Shaping a nanobody against a SPASM domain-containing protein

The site on this bacterial SPASM domain-containing protein posed a mixed chemical problem: leucines and aromatic rings lay among charged side chains, on helices beside a loop. A nanobody had to cover the greasy parts while satisfying the polar ones. All structures, gains, losses and ties described here were computed, not measured.

Target sequence: MVLGDPATEYPSLYRHSNLLDHHPVSAVVPVRPGFLKAVKVAVSLDFAVRLDIGQPDPLLIEELLATLDFYLHQPSVGQPIEFFHGTLLGFYHDQPLSLWTVLGEEPQAVRFVADDGVESGYGRLATTDFAPTIEPMADFESLLDRVLATAQECRNCEFLHSCSGYFKWPLADYDCAGVKRVFGQVRTAALDLRRDIEAARA

Starting nanobody: EVQLVESGGGLVQPGGSLRLSCTASGMISGLFAMGWYRQAPGNQRELAATIFRGGYTKYADSVKGRFTISRDKNTVYLQMNSLKPEDTAVYYCHLLSFPGGTRTTSYWGQGTQVTVSS

Structure prediction before any mutation:
Amino acid sequence: MVLGDPATEYPSLYRHSNLLDHHPVSAVVPVRPGFLKAVKVAVSLDFAVRLDIGQPDPLLIEELLATLDFYLHQPSVGQPIEFFHGTLLGFYHDQPLSLWTVLGEEPQAVRFVADDGVESGYGRLATTDFAPTIEPMADFESLLDRVLATAQECRNCEFLHSCSGYFKWPLADYDCAGVKRVFGQVRTAALDLRRDIEAARA
Amino acid sequence: EVQLVESGGGLVQPGGSLRLSCTASGMISGLFAMGWYRQAPGNQRELAATIFRGGYTKYADSVKGRFTISRDKNTVYLQMNSLKPEDTAVYYCHLLSFPGGTRTTSYWGQGTQVTVSS
């Protein structure tokens, strides 16, 4: 189930909660101002949540951090909230999965159909001027190479293997300072979790 | 204050089965994982199985394929099949939470004895 504007469309989650009766359902929540309320409602109805993050501005970064706080500390959260959950597990195992994988947007694994019926493997990339320069059958390594060719920040980024350039689309000059704060807190939580699991062994 | 109440331990013959359960009560902020650790006489305590929020499970290699962990809200279960004498231990319920920030806190049960012998 995909929300458009989360600030105004979150009530639709109540109307569709019966979809959970026989199988798990994910709510796709766009990261836009006020999205935390939609996440809270989805969690209260036992939806899994997948964030459609885009390239958040500084105010949205603060709302993302508040959403991470909700994810970590709220006892009622029984389902995953992706971006956070898969990224946390990647840090926990010291084997990061790329955000393209965590969010189900890998070009080789996922096919997308535009409103005009044209099929592509690009997902969010299909909505940018950059998409025509990427071969429809391009593998993930080719995509990363193109990001690294255009985004110097990624070459020295400590989160490169977790992110794989995800936040450099559609605007290659996007300032990643905010999303690095989010990654940093998720990593700290994952390392603390790993330490407690390992200390319990001792 | 969090309290963990365990049940299901006992004596069983090799090849038998037991089902452990543990219920957490009290105010639990940020419950993230529940699981079971075990300690045999003369040994250090070791992880047997844990289940994270969202259903990710982790097992010790020695119990993979024989033990199954599951969780329903604040209750964790350990189905132990094909039990071996080497599984004889005190089994401790473990709960891990994020009470604030990124810091974790652990809670432990009193333990329940599992004995596998002919």
């Amino acid at each position: 189930m995909v929300l458009g504007d989360p600030a105004t469309e979150y009530p639709s989650l109540y109307r569709h909660s019966n979809l959970l009766d026989h199988h798990p359902v994910s709510a796709v929540v766009p990261v836009r101002p006020g999205f935390l309320k939609a996440v809270k409602v989805a969690v209260s109805l036992d939806f899994a949540v997948r964030l459609d993050i885009g390239q958040p501005d500084p105010l949205l970064i603060e709302e993302l951090l508040a959403t991470l706080d909700f994810y970590l500390h709220q006892p009622s959260v029984g389902q995953p909230i992706e971006f956070f959950h898969g990224t946390l597990l990647g840090f926990y195992h010291d084997q990061p999965l790329s955000l393209w994988t965590v969010l189900g947007e890998e070009p080789q694994a996922v096919r997308f159909v535009a409103d005009d019926g044209v099929e592509s493997g690009y997902g969010r990339l299909a909505t940018t001027d950059f998409a025509p320069t990427i071969e429809p059958m391009a593998d993930f390594e080719s995509l990363l190479d193109r990001v690294l060719a255009t985004a110097q920040e990624c070459r020295n980024c400590e989160f490169l293997h977790s992110c794989s350039g995800y936040f450099k689309w559609p605007l290659a000059d996007y300032d990643c300072a905010g999303v690095k704060r989010v990654f940093g807190q998720v990593r700290t939580a994952a390392l603390d979790l790993r330490r407690d699991i390992e200390a319990a062994r001792a | 204050e969090v309290q963990l109440v365990e049940s299901g331990g006992g004596l069983v013959q090799p090849g038998g089965s037991l089902r452990l359960s543990c219920t957490a009560s009290g105010m639990i902020s940020g419950l993230f994982a529940m699981g079971w650790y075990r300690q045999a006489p003369g040994n250090q305590r070791e992880l047997a199985a844990t289940i994270f929020r969202g259903g990710y499970t982790k097992y010790a290699d020695s119990v993979k394929g024989r033990f199954t962990i599951s969780r329903d809200k604040n209750t964790v279960y350990l189905q132990m099949n094909s039990l071996k004498p080497e599984d004889t231990a005190v089994y401790y319920c473990h709960l891990l939470s994020f009470p604030g920030g990124t810091r974790t806190t652990s809670y432990w049960g009193q333990g329940t004895q599992v004995t596998v012998s002919s």

Numbering runs sequentially along each chain, without an antibody scheme. Every swap was made in the binder and judged against the parent sequence, the best design up to that point.

The first design was G54→I/F98→L/G101→Y. G54 had skimmed target G78, P80 and H85, F98 had rested on L72 and A189, and the backbones of F98 and G101 had hydrogen-bonded to target H73. Predicted recognition was far poorer. No reliable pose emerged, so no single swap could be blamed, and none was kept.

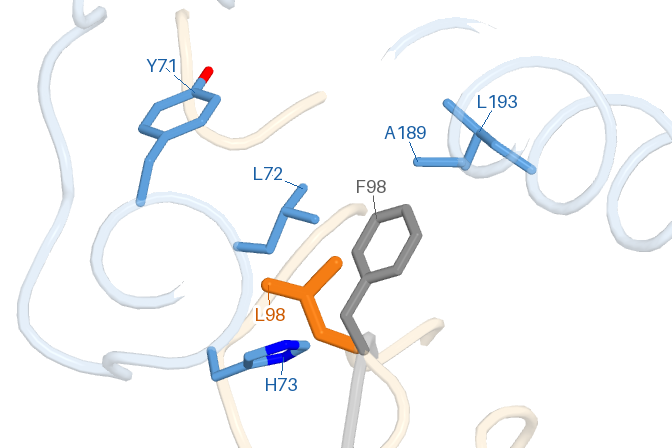
F98→L overlaid on the parent's pose near target L72, H73 and A189, with the old side chain gray, the new orange and target residues blue. The close-ups each come from a single predicted structure, whose polar contacts are dashed; the discussion ignores those that don't recur across predictions.

In F52→M/K58→E/G100→S, F52 had lain against target L89, Y92 and L193, K58 had sat near the like-charged R201, and G100 had grazed H73. The predicted outcome was a gain of affinity, and this became the parent sequence. M52 retained target Y92 and L193, E58 hydrogen-bonded to Y92, and S100 remained marginal. Relief of charge repulsion plausibly helped, though no swap was tested alone.

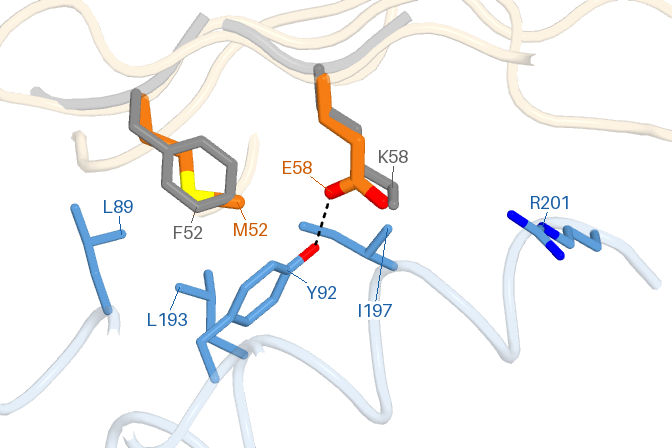
F52→M and K58→E with target L89, Y92, L193 and R201.

S29→G removed a CDR1 side chain that only brushed target H73. The binder's modelled hold was essentially unchanged, and the parent stayed. G29 skimmed H73 and P75, suggesting the serine had contributed little. Elsewhere, binder E58 traded target Y92 for a salt bridge with R201.

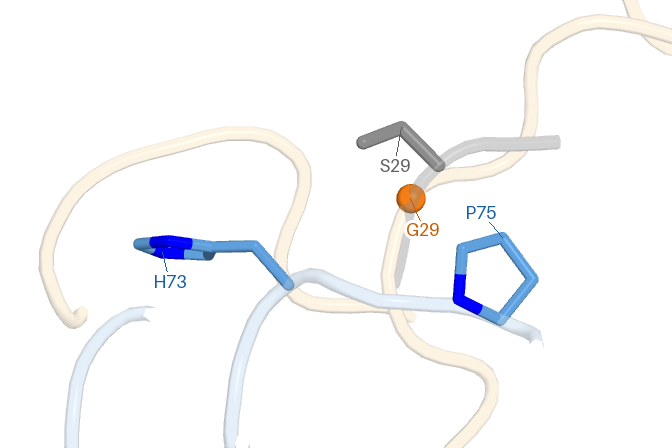
S29→G with target H73 and P75.

G101→K replaced the CDR3 glycine whose backbone bonded to target H73. The computed result was strongly negative for binding, and the swap was dropped. That bond vanished, and binder F32, M52 and T102 lost some packing. The loop may need a shape that glycine adopts most easily.

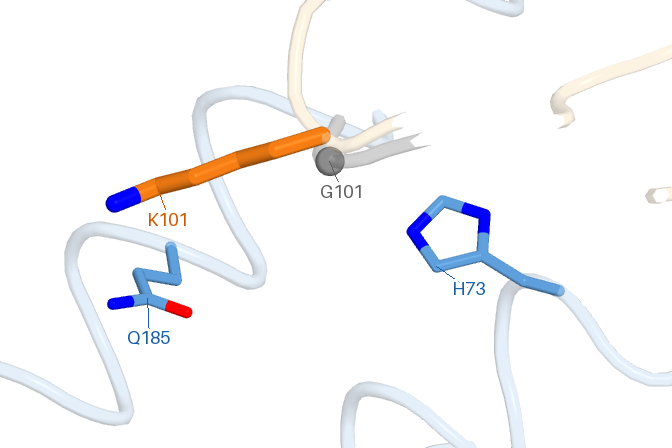
G101→K with target H73 and Q185.

T104→E altered a threonine that lay on target D192 and L193 and hydrogen-bonded to the D192 backbone and to D196. Predicted recognition was much poorer, and the parent stood. The complex could not be modelled with confidence. A carboxylate beside two aspartates would probably be repelled, and could not donate the hydroxyl's hydrogen bond.

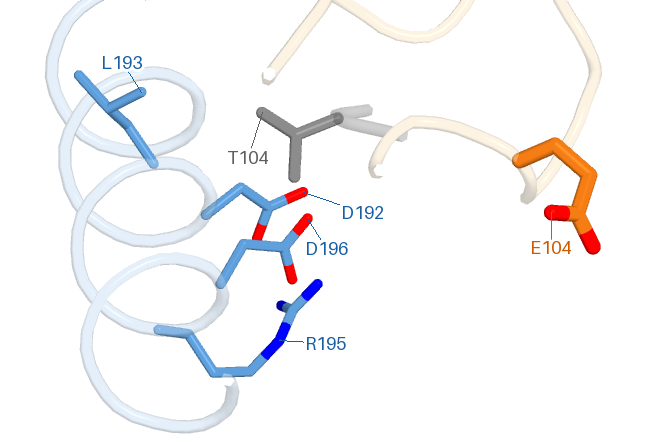
T104→E overlaid on the parent's pose near target D192, L193 and D196.

In L96→Y/S100→T/G101→H, L96 had leaned on target L193 and D196, S100 had grazed H73, and G101 had bonded to it. A large loss of affinity was predicted, and all were discarded. Y96 kept the same partners and T100 met H73, but H101 had no stable contact and binder T102 left target Q185, T188 and A189. Losing the glycine again might have sufficed, so the other swaps could not be judged.

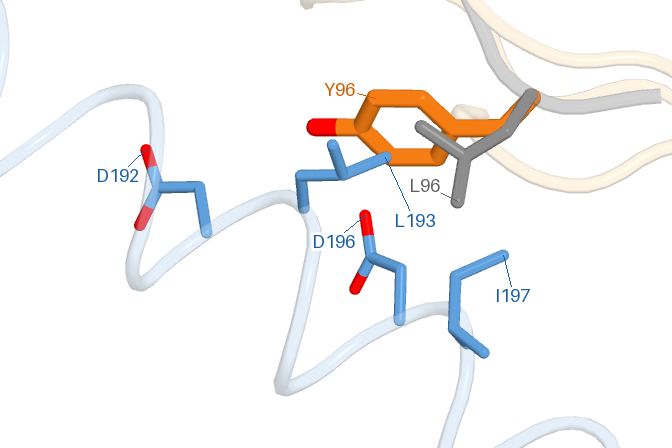
L96→Y with target D192, L193, D196 and I197.

L96→V shortened the side chain resting on target L193 and D196. The modelled hold was stronger, making this the parent sequence. V96 kept both partners, and binder S106 gained a hydrogen bond to D196. The compact, β-branched valine may have let the neighboring strand settle closer to the helix.

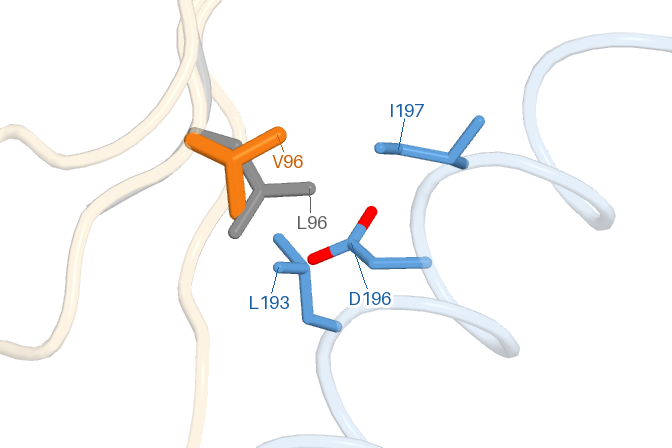
L96→V with target L193, D196 and I197.

In F32→I/R53→K/T104→S, F32 had nestled against target Y71, L88 and L193, R53 had bonded to the Y71 backbone, and T104 had engaged D192, L193 and D196. The computed result was negative for binding, and the parent remained. K53 and S104 preserved the hydrogen bonds, but S104 lost the threonine's packing and I32 reached only L193. Reduced nonpolar contact was a likely cost, though it could not be assigned to one swap.

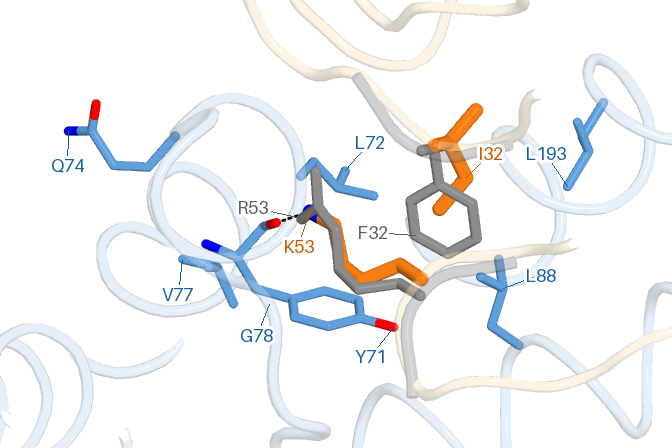
R53→K and F32→I with target Y71, V77, L88 and L193.

F32→L changed only the ring lying among target Y71, L88 and L193. Predicted recognition was far poorer, and the swap was rejected. Like isoleucine, leucine kept just L193, and binder G101 and T102 also lost contacts. Spanning this hydrophobic patch apparently took the breadth of an aromatic ring.

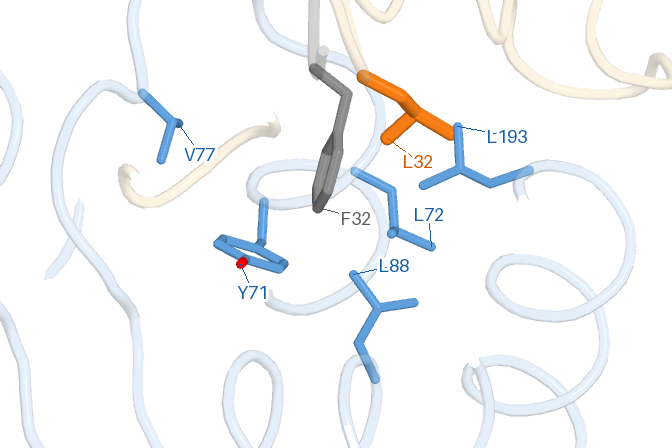
F32→L with target Y71, L88 and L193.

I28→F enlarged a residue that scarcely reached target P75. No real change in affinity was predicted, and the parent was retained. F28 found no lasting partner, so its extra surface presumably went unused.

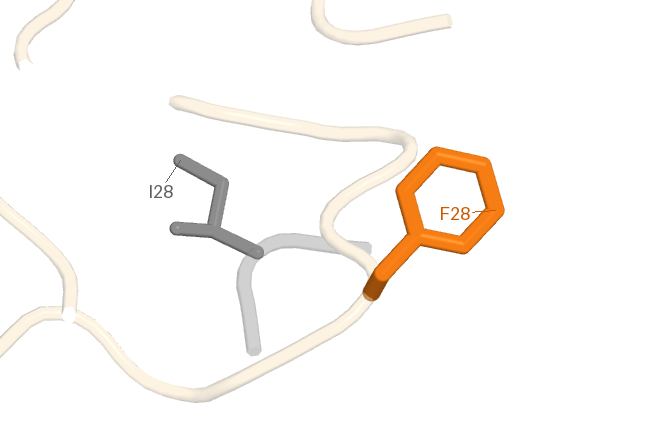
I28→F with the earlier binder overlaid on the new pose and no target residue near enough to draw.

F98→Y added a hydroxyl to the ring seated on target L72 and A189. The modelled hold was weaker, and phenylalanine stayed. Y98 kept those partners and added H73, but binder G101 lost its H73 bond and F32 left target Y71. The hydroxyl may have suited this nonpolar spot poorly and displaced the loop.

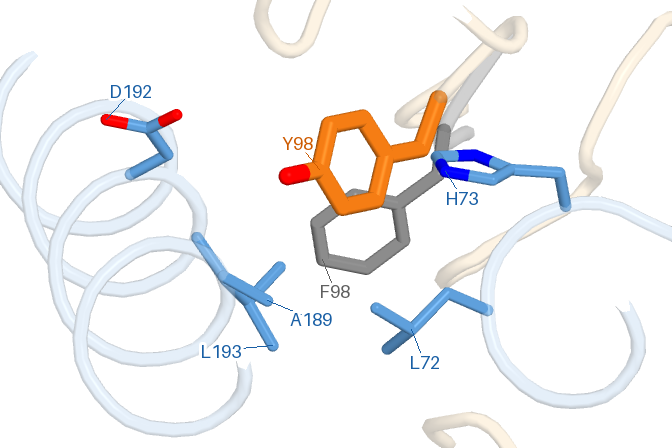
F98→Y with target L72, H73, A189 and L193.

S29→E replaced a serine that, in the current parent, hydrogen-bonded to the backbone of target H73. The computed result was flat for binding, leaving the parent in place. E29 only grazed H73, suggesting that the bond was dispensable and a charge tolerable here.

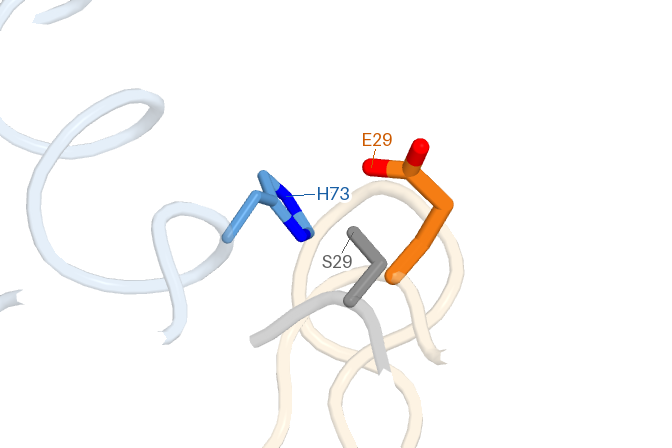
S29→E with target H73.

S29→A removed just the hydroxyl that made this bond to target H73. Predicted recognition was intact, and the parent was again kept. A29 made only glancing contact, consistent with an undemanding position at the rim.

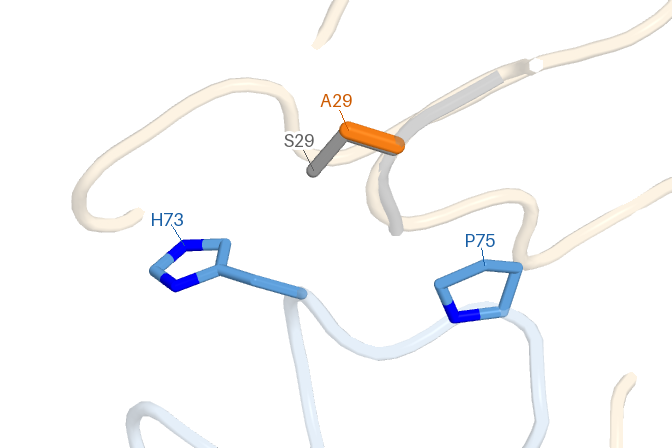
S29→A with target H73 and P75.

R53→A truncated the CDR2 arginine bonded to the backbone of target Y71. Affinity was predicted to stay about the same, and the swap was not adopted. A53 merely brushed target Y71, V77 and H85. The arginine's bond may have barely repaid the cost of desolvating and ordering a long side chain.

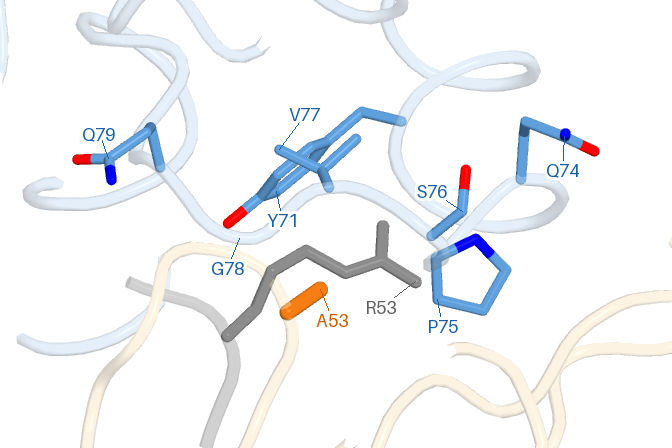
R53→A with target Y71, V77 and G78.

P99→S replaced a CDR3 proline in faint contact with target H73. The modelled hold was stronger, and this became the parent sequence. S99 was equally marginal, but the backbones of binder I28 and L31 now bonded to target S76, and R53 to the V77 backbone, while G30 gave up its H73 bond. Freeing the proline's backbone may have let neighboring CDR1 resettle along the target loop.

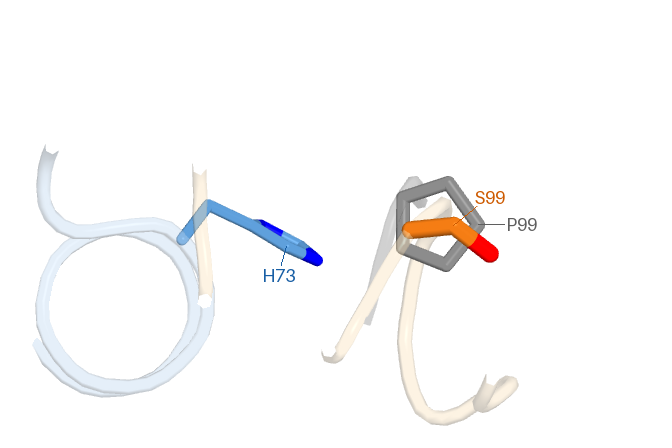
P99→S with target H73.

In S29→M/S100→G/R103→I, all the old residues had been peripheral: S29 near target H73 through S76, S100 near H73, and R103 near D192. The computed result was negative for binding, and the parent stood. M29 lay against H73 while G100 and I103 stayed marginal. Binder G30 returned to H73, and CDR1 lost its backbone bonds to target Q74 and S76. That reversal probably mattered, though the swap responsible was not isolated.

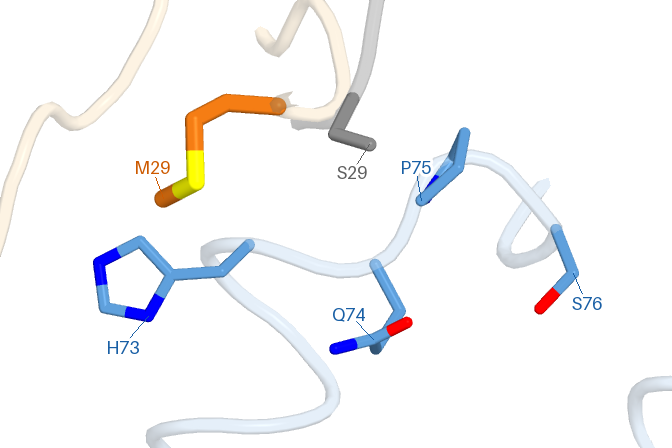
S29→M with target H73, Q74, P75 and S76.

The best design overall carried F52→M/K58→E/L96→V/P99→S/G100→S. It was predicted to bind far better than the starting nanobody, with a confidently modelled interface.

Final sequence: EVQLVESGGGLVQPGGSLRLSCTASGMISGLFAMGWYRQAPGNQRELAATIMRGGYTEYADSVKGRFTISRDKNTVYLQMNSLKPEDTAVYYCHLVSFSSGTRTTSYWGQGTQVTVSS

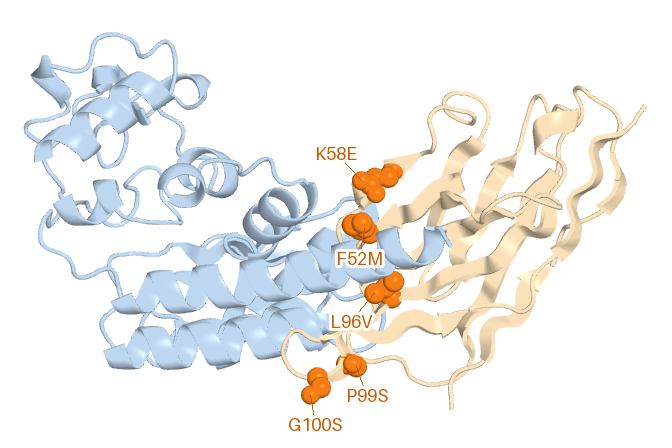
The final complex, with the target pale blue, the binder pale orange and side chains differing from the start as orange spheres.

The predictions favored a nonpolar center: binder F32 across target Y71, L88 and L193, F98 on L72 and A189, and a compact valine at 96 against L193. Around it, they favored glycine at binder 101 for its backbone bond to target H73, threonine at 104 beside D192 and D196, and serine over proline at 99, with CDR1 bonding backbone to backbone along the target loop. Binder M52 and E58, both meeting target Y92, were supported only together with S100. Binder positions 28, 29 and 53 tolerated the single swaps tried. The changes to avoid were an aliphatic residue at 32, a hydroxyl on the ring at 98, a large side chain at 101, and an acid at 104 facing the target's aspartates.